The starting design is a 126-residue nanobody directed at a NadR/Ttd14 AAA domain-containing protein from Chloroflexota, and it sits with CDR3 along one of the target's strands and against a nearby helix.

Target sequence, possibly one domain of the protein: MRVVLVGICGSGKTALARRLGRLGYEVRECGQEHSEVPHMWQVISRPDILIYLDASEPVVERRGQRHYVKRHVETQRRRLAHARAHCDLYIMTDDLTESEVLELALKFLSHYVPQKTLHLTDNP

Starting nanobody: QVQLQESGGGLVQAGGSLTLSCAVSGLTSSINAMGWFRQAPGKEREFVAAINWGDGSTYYTDSVKGRFTISRDNAKNTVFLQMNSLKPEDTAVYYCAAQARKGVYVPGVAGFYDYWGQGTQVTVSS

Co-folded model of the target and the binder:
């Protein structure tokens, strides 16, 4: 079962992908925020589960350590619009730690992956 | 204090149509989404449709795509389910549900819905 992560730069995609990967999930990031093809995530990545991570412009600026340009975030959000409309889980990360984001993702995934996780760890 | 109230259920012949509605009262925070689930006798509750309260995007289970339409009235905190081309297998109790947690949206998972209605019976006869 393939999990694909999308979201604007600075939303925490890489951190979540690493943590889910260490727990044994098949997880990939998709660079949809850099593509003018609205549904690239669907055609290229073909996910079973799409998770969208979001962050507000001020939070992205604080996390990114770069000069923030409002137009860049607006451009990325436009490119992400199709993924936003079709995601299975959306998380606004502004007020969440990386651990809290992981806990939300794991809670959600328990409805789709527990059968595989249970089979892999199915010892009485 | 939060209450969801479904209406519009009933008995209909196969091929017919019904419109369900659900209004939320007593809510002290904003809604992120509303959805419909259904439970047939002897079966588990299953997802039917959901609508994102912010951007209006919609999600449907495969068996109802093209036949059911979910819509909303944000001003009244009301969601609707237009059901066309009804089949006997659509017979179930239909439950309205709402997600109220800010910043999290999960259209198809019952465990992420915070508030539930009592249900309305839809019976489709052949």
């Amino acid at each position: 079962m393939r999990v694909v992560l999308v979201g604007i730069c600075g939303s925490g995609k890489t951190a979540l992908a690493r943590r889910l990967g260490r727990l044994g999930y098949e997880v990939r990031e998709c660079g949809q925020e850099h593509s003018e093809v609205p549904h690239m995530w669907q055609v290229i990545s073909r996910p079973d589960i799409l998770i969208y991570l979001d962050a507000s412009e001020p939070v992205v600026e604080r996390r990114g350590q770069r000069h923030y340009v409002k137009r860049h975030v607006e451009t990325q959000r436009r490119r992400l619009a199709h993924a936003r409309a079709h995601c299975d889980l959306y998380i606004m990360t502004d007020d969440l730690t990386e651990s809290e984001v992981l806990e939300l993702a794991l809670k959600f995934l328990s409805h789709y992956v527990p059968q595989k996780t249970l089979h892999l760890t199915d010892n009485p | 204090q939060v209450q969801l109230q479904e209406s519009g259920g009933g008995l209909v012949q196969a091929g017919g149509s019904l419109t369900l509605s659900c209004a939320v009262s007593g809510l002290t925070s904003s809604i992120n989404a509303m959805g419909w689930f259904r439970q047939a006798p002897g079966k588990e509750r299953e997802f039917v449709a959901a609508i994102n309260w912010g951007d209006g995007s919609t999600y449907y289970t495969d068996s109802v795509k093209g036949r059911f339409t979910i819509s909303r009235d944000n001003a009244k905190n009301t969601v609707f389910l237009q059901m066309n081309s009804l089949k006997p297998e659509d017979t179930a109790v239909y439950y309205c549900a709402a997600q109220a947690r800010k910043g999290v949206y999960v259209p198809g998972v019952a465990g992420f819905y915070d508030y539930w209605g009592q249900g309305t019976q839809v019976t489709v006869s052949s």

Numbering runs sequentially along each chain, without an antibody scheme. In CDR3, G103 and Y105 form backbone hydrogen bonds with target M92 and Y90, and the Y105 ring also lies against Y90. On the helix, binder R101 and V104 meet target L104, while binder V106, V109 and F112 gather around target F108, with V109 also reaching H111 and F112 reaching K107. Binder P107 rests by target D88, and CDR2 brings S57 and Y59 against target A85 and H86.

All structures and binding effects here are predictions, and they may be mistaken. Each candidate is made from, and compared with, the best design so far, which I call the parent. Mutations are always in the binder.

The first candidate, Y105L, is expected to reduce affinity. Leucine keeps the backbone hydrogen bond and still touches target Y90, but binder S57 loses target A85. A flat aromatic ring probably fits against Y90 better than a smaller, branched side chain.

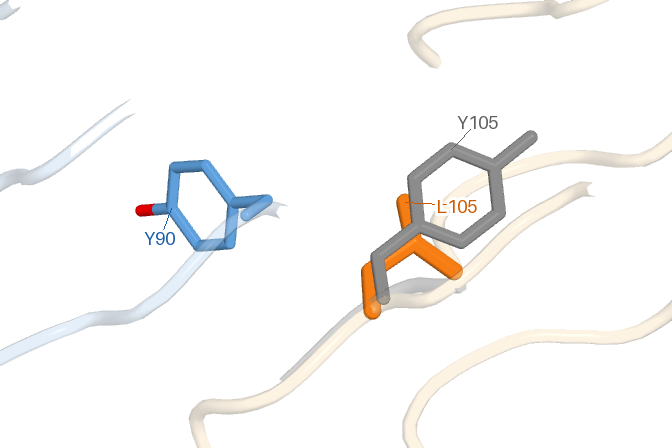
Y105L beside target Y90, with the old side chain in gray, the new one in orange and target residues in blue. In every panel, a dashed line is a polar contact in that particular model; the text follows the consensus of the predictions, so the two can differ.

With Y59N+V109I, affinity is expected to stay about the same. N59 trades the tyrosine's contact with target H86 for a hydrogen bond to the A85 backbone, and I109 adds target Y112 to F108 and H111. However, binder S57 leaves target A85, and binder R101 comes near the like charge of target K107. Gains and losses may cancel, and the parent stays.

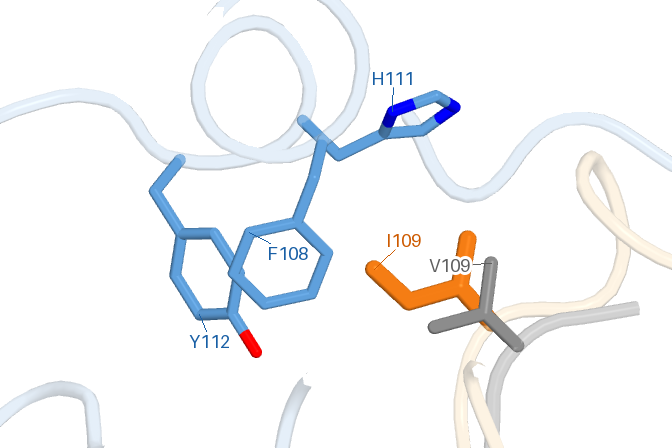
V109I with target F108, H111 and Y112.

S57L+V109A is expected to be a much weaker binder. It yields no reliable bound structure, so there are no new contacts to inspect. Alanine would offer less surface to target F108 and H111, and leucine might crowd target A85, but either mutation could be responsible.

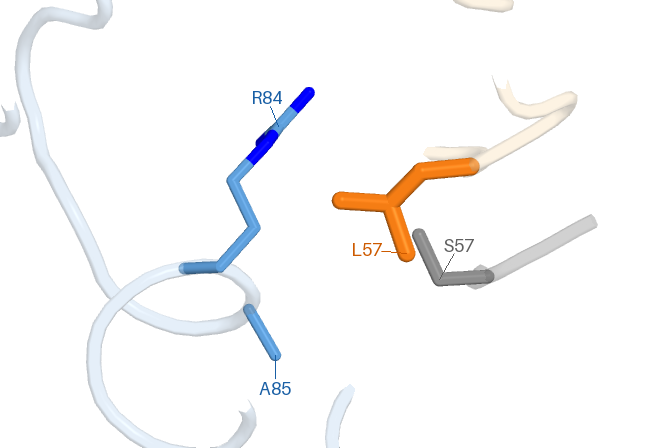
S57L with target R84 and A85.

Y105R is expected to reduce affinity sharply, and its position on the target cannot be predicted with confidence. A flexible, charged side chain replaces the ring that lay against target Y90. Together with the leucine result, this suggests a preference for an aromatic residue.

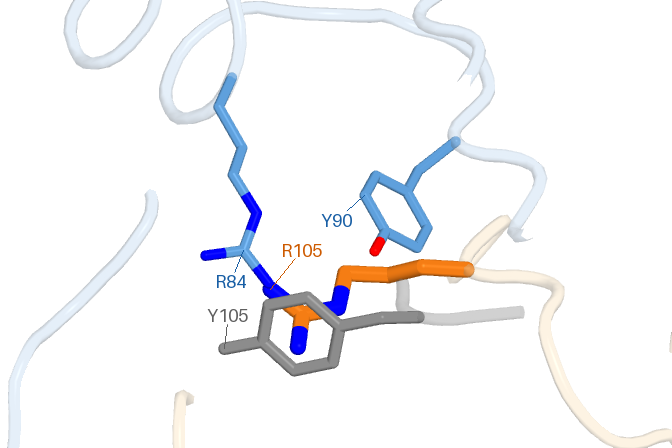
Y105R with target R84 and Y90.

S57W is expected to give a weaker binder. Where serine touched only target A85, tryptophan also reaches A81 and R84, yet over in CDR3, R101 loses target L104. The large ring may shift how the whole nanobody sits, so more local contact need not help.

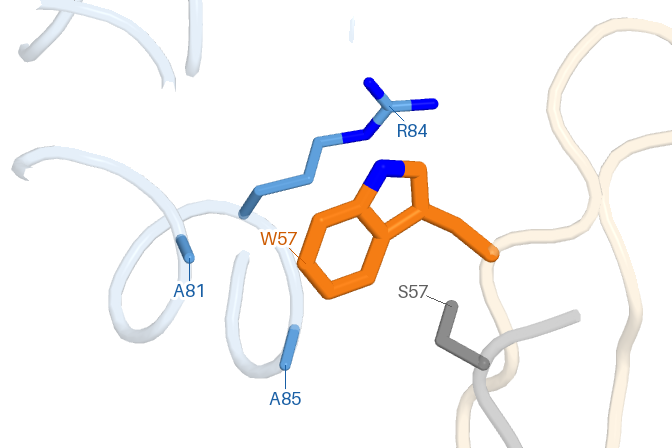
S57W with target A81, R84 and A85.

For S57W+G103V, the expectation is reduced affinity. W57 now touches only target R84, while V103 keeps the backbone bond to target M92 and reaches L96. Binder R101 and V109 lose target L104 and F108, respectively. Since S57W was unfavorable alone, we can say only that valine does not rescue it.

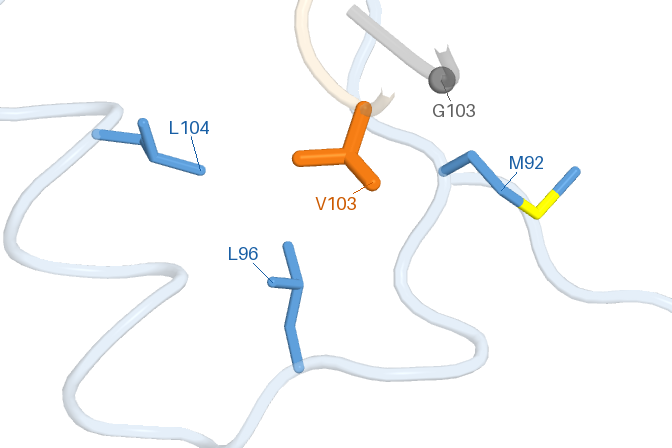
G103V with target M92, L96 and L104.

F112L is expected to make a far weaker binder, with no dependable placement on the target. The phenylalanine lay against target K107 and F108. Leucine is hydrophobic too, so the ring's size and shape probably matter for covering the lysine's hydrocarbon chain and meeting the target's aromatic ring.

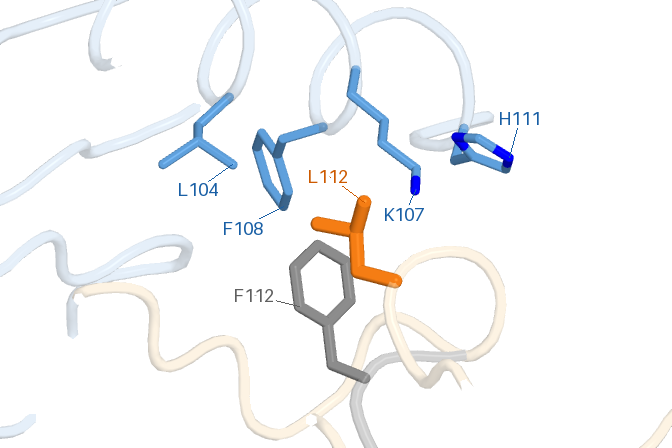
F112L with target L104, K107, F108 and H111.

P107D is expected to reduce affinity greatly, and the predicted binding mode becomes uncertain. The proline rested against target D88, so aspartate would put one negative charge beside another. It also removes proline's restraint on the loop, which may add to the cost.

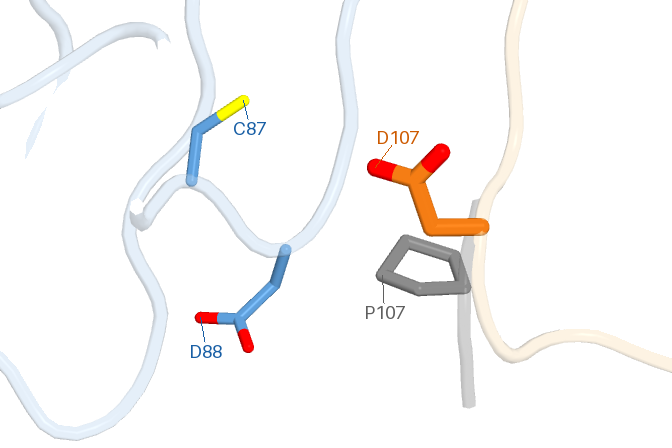
P107D with target C87 and D88.

G108R+G111P is expected to enhance affinity. Binder G108 had no consistent contact, and the arginine now grazes target D88, an opposite charge. Binder G111 only brushed target K107, whereas the proline settles against target H111. Replacing glycines may also steady CDR3. The credit cannot be divided between the mutations, and both go into the new parent.

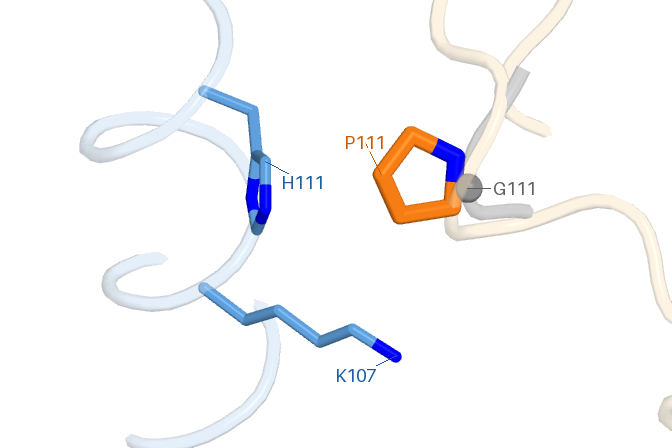
G111P with target K107 and H111.

A large drop in affinity is expected from G103Q. The backbone bond to target M92 survives, glutamine reaches target L96, and binder V104 gains contact with target L104. But binder R101 approaches the positive charge of target K107, and binder S57 loses target A85. A side chain here may disturb the way the loop lies along the strand.

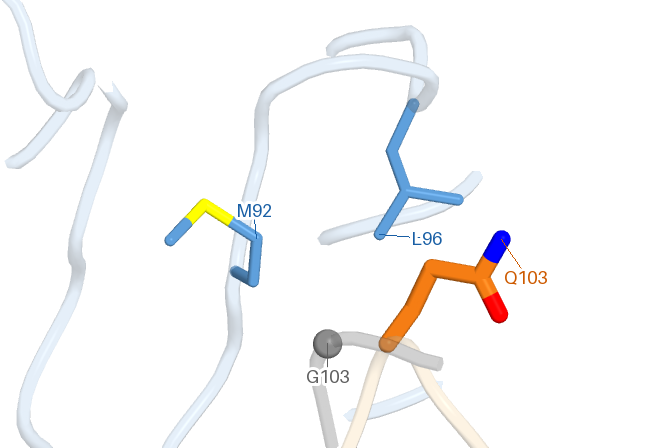
G103Q with target M92 and L96.

A33V+K102P is expected to leave affinity essentially unchanged. Neither position, in CDR1 and CDR3 respectively, makes a lasting target contact before or after. Elsewhere, binder Y59 gains side-chain contact with target A85 and binder Y105 hydrogen bonds to target R84, without evident benefit. The pair is not carried forward.

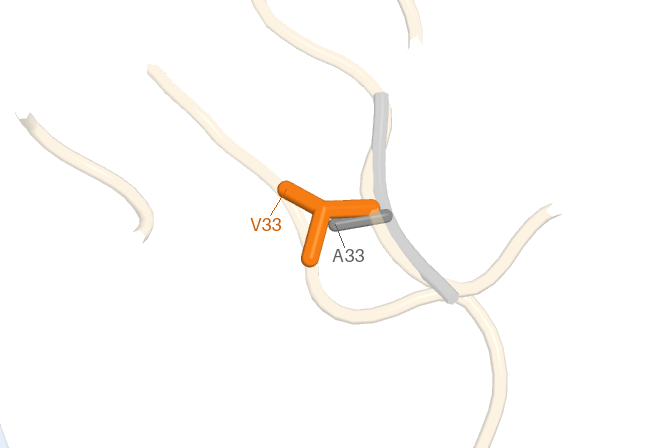
A33V, with no target residue near enough to be drawn.

The candidate Y59H+P107K is expected to be a weaker binder. In this parent, Y59 hydrogen bonds to the backbone of target A85 and C87 and lies against H86 and C87, but the shorter histidine holds none of this. K107 takes over the backbone bonds, where proline only skimmed target C87 and D88. Binder V106 gains target L89, while S57 loses target A85. The lysine seems an incomplete substitute for the tyrosine's contacts, though neither mutation is tested alone.

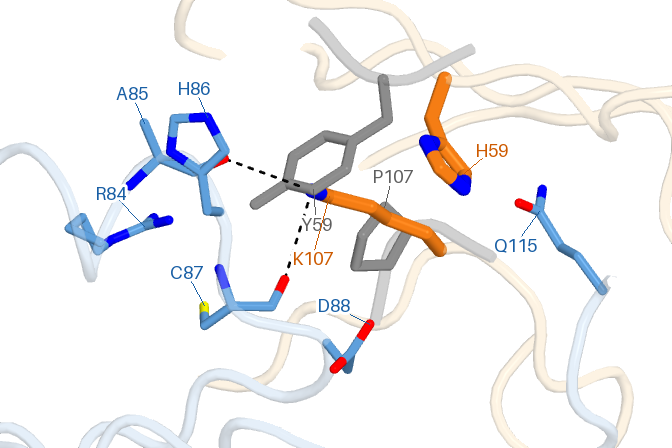
Y59H+P107K with target R84, A85, H86, C87, D88 and Q115.

V106A is expected to be a stronger binder. Alanine still touches target F108, and binder F112 now reaches target L89 as well. Trimming the valine plausibly lets the loop settle more snugly into this hydrophobic patch. This candidate becomes the parent.

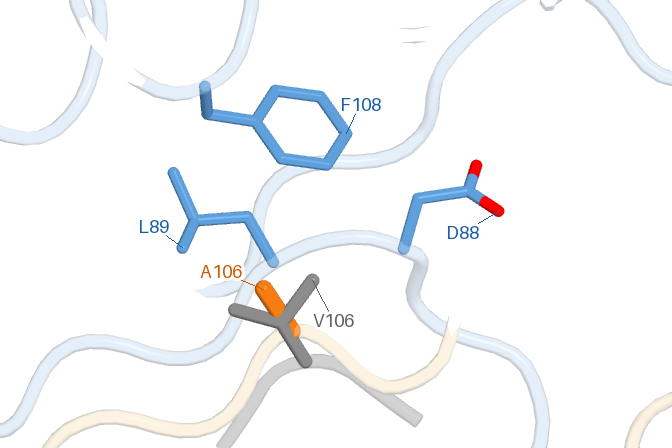
V106A with target D88, L89 and F108.

G103A+V109N is expected to reduce affinity substantially. A103 retains the backbone bond to target M92. N109 still touches target F108 and hydrogen bonds to its backbone, but gives up the valine's contacts with target H111 and Y112. Binder Y59 also loses its bond to target C87, and R101 loses target L104. A polar amide probably suits this aromatic patch poorly, although G103A may share the blame.

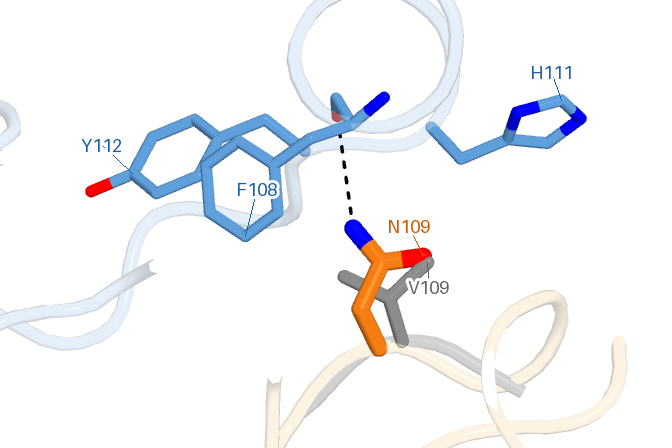
V109N with target F108, H111 and Y112.

From G103I+R108Q, a weaker binder is expected. I103 keeps the bond to target M92 and adds contact with L96. In the current parent, binder R108 forms a salt bridge with target D88 and touches Y112 and Q115, while neutral glutamine keeps only Y112. Binder Y59 and R101 again lose target C87's backbone bond and the L104 contact, respectively. Both the missing charge and the added bulk are plausible causes.

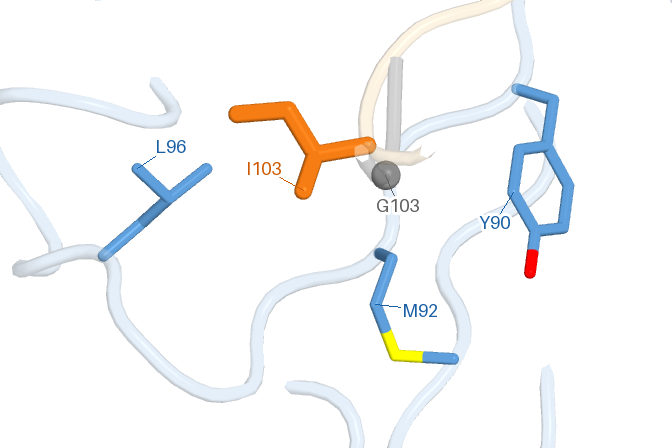
G103I with target Y90, M92 and L96.

A33V+K102P, now on the parent containing V106A, is expected to enhance affinity. Both positions still lack a consistent target contact, but binder A106 gains target L89. The effect is presumably indirect, perhaps through proline stiffening CDR3 or valine supporting the loops. The pair made no predicted difference earlier, so its value seems to depend on the surrounding sequence. Both mutations are carried forward.

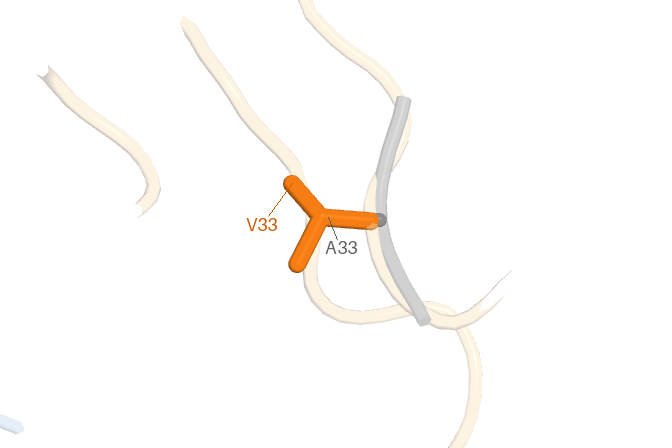
A33V, shown without target residues because none is close enough.

P111L is expected to have little effect on affinity. The proline touched target H111 and made a backbone hydrogen bond to target K107, whereas leucine rests against K107 instead. One set of contacts appears to be about as useful as the other, and the parent keeps its proline.

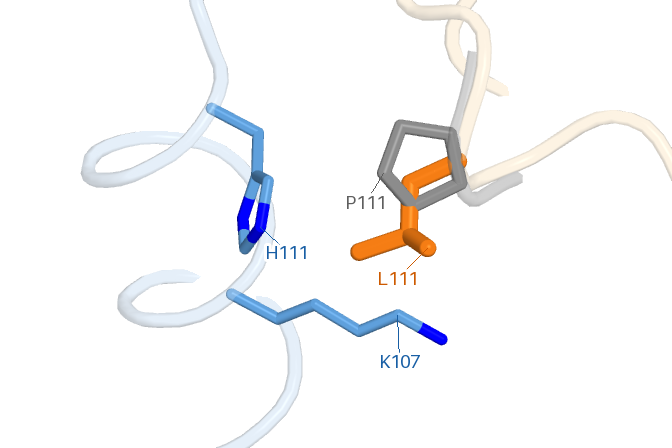
P111L with target K107 and H111.

S57Y+G103A is expected to reduce affinity. Y57 keeps target A85 and adds both contact and a hydrogen bond with H86, and A103 preserves the backbone bond to target M92. However, binder V109 loses target Y112, and binder P111 loses its bond to target K107. As with tryptophan at 57, local gains come with losses along the helix, though either mutation could cause them.

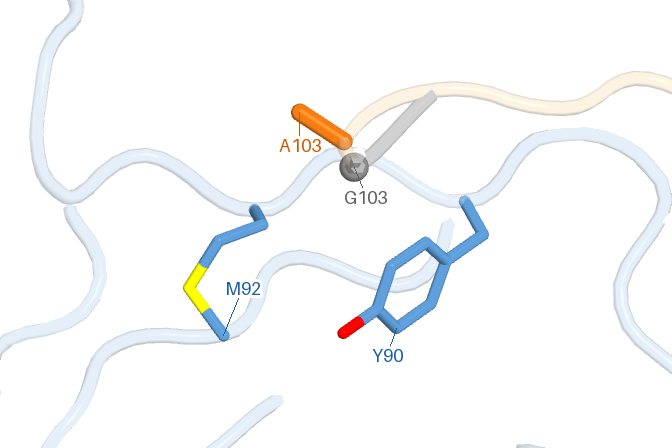
G103A with target Y90 and M92.

The best design overall carries A33V+K102P+V106A+G108R+G111P. It is expected to be a much stronger binder than the starting nanobody, and its interface is predicted with confidence.

Final nanobody: QVQLQESGGGLVQAGGSLTLSCAVSGLTSSINVMGWFRQAPGKEREFVAAINWGDGSTYYTDSVKGRFTISRDNAKNTVFLQMNSLKPEDTAVYYCAAQARPGVYAPRVAPFYDYWGQGTQVTVSS

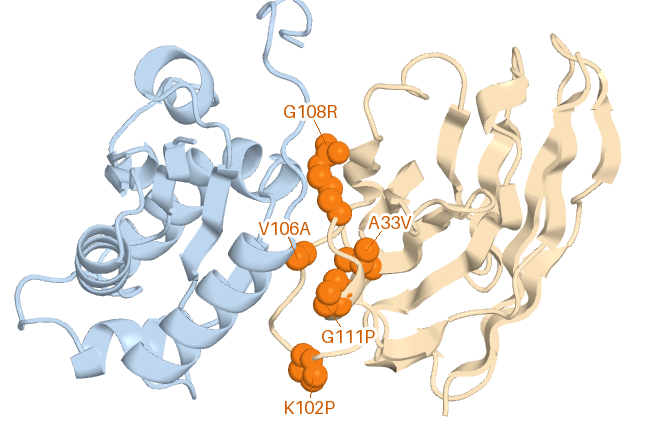
The whole final complex, with the target in pale blue, the binder in pale orange and side chains that differ from the start as orange spheres.

The predictions favor a CDR3 that pairs its backbone with target Y90 and M92, using an aromatic Y105 and a glycine at 103. Every candidate with a side chain at 103 is expected to bind more weakly, although only glutamine was tried alone. Against the patch formed by target L89, K107, F108, H111 and Y112, they favor a small A106, an aromatic F112 and a branched hydrophobic residue at 109. Binder position 111 accepts proline or leucine, while R101 and V104 cover target L104.

Near target D88, the predictions favor the positive charge of binder R108 and keeping P107. In CDR2, they favor a small S57 and a residue at 59 that can hydrogen bond to the target backbone around A85 and C87. Binder V33 and P102 appear to help together from outside the interface once A106 is present. The changes to avoid are bulk at 57 or 103, loss of the rings at 105 or 112, an acid at 107, and probably a very small or polar residue at 109.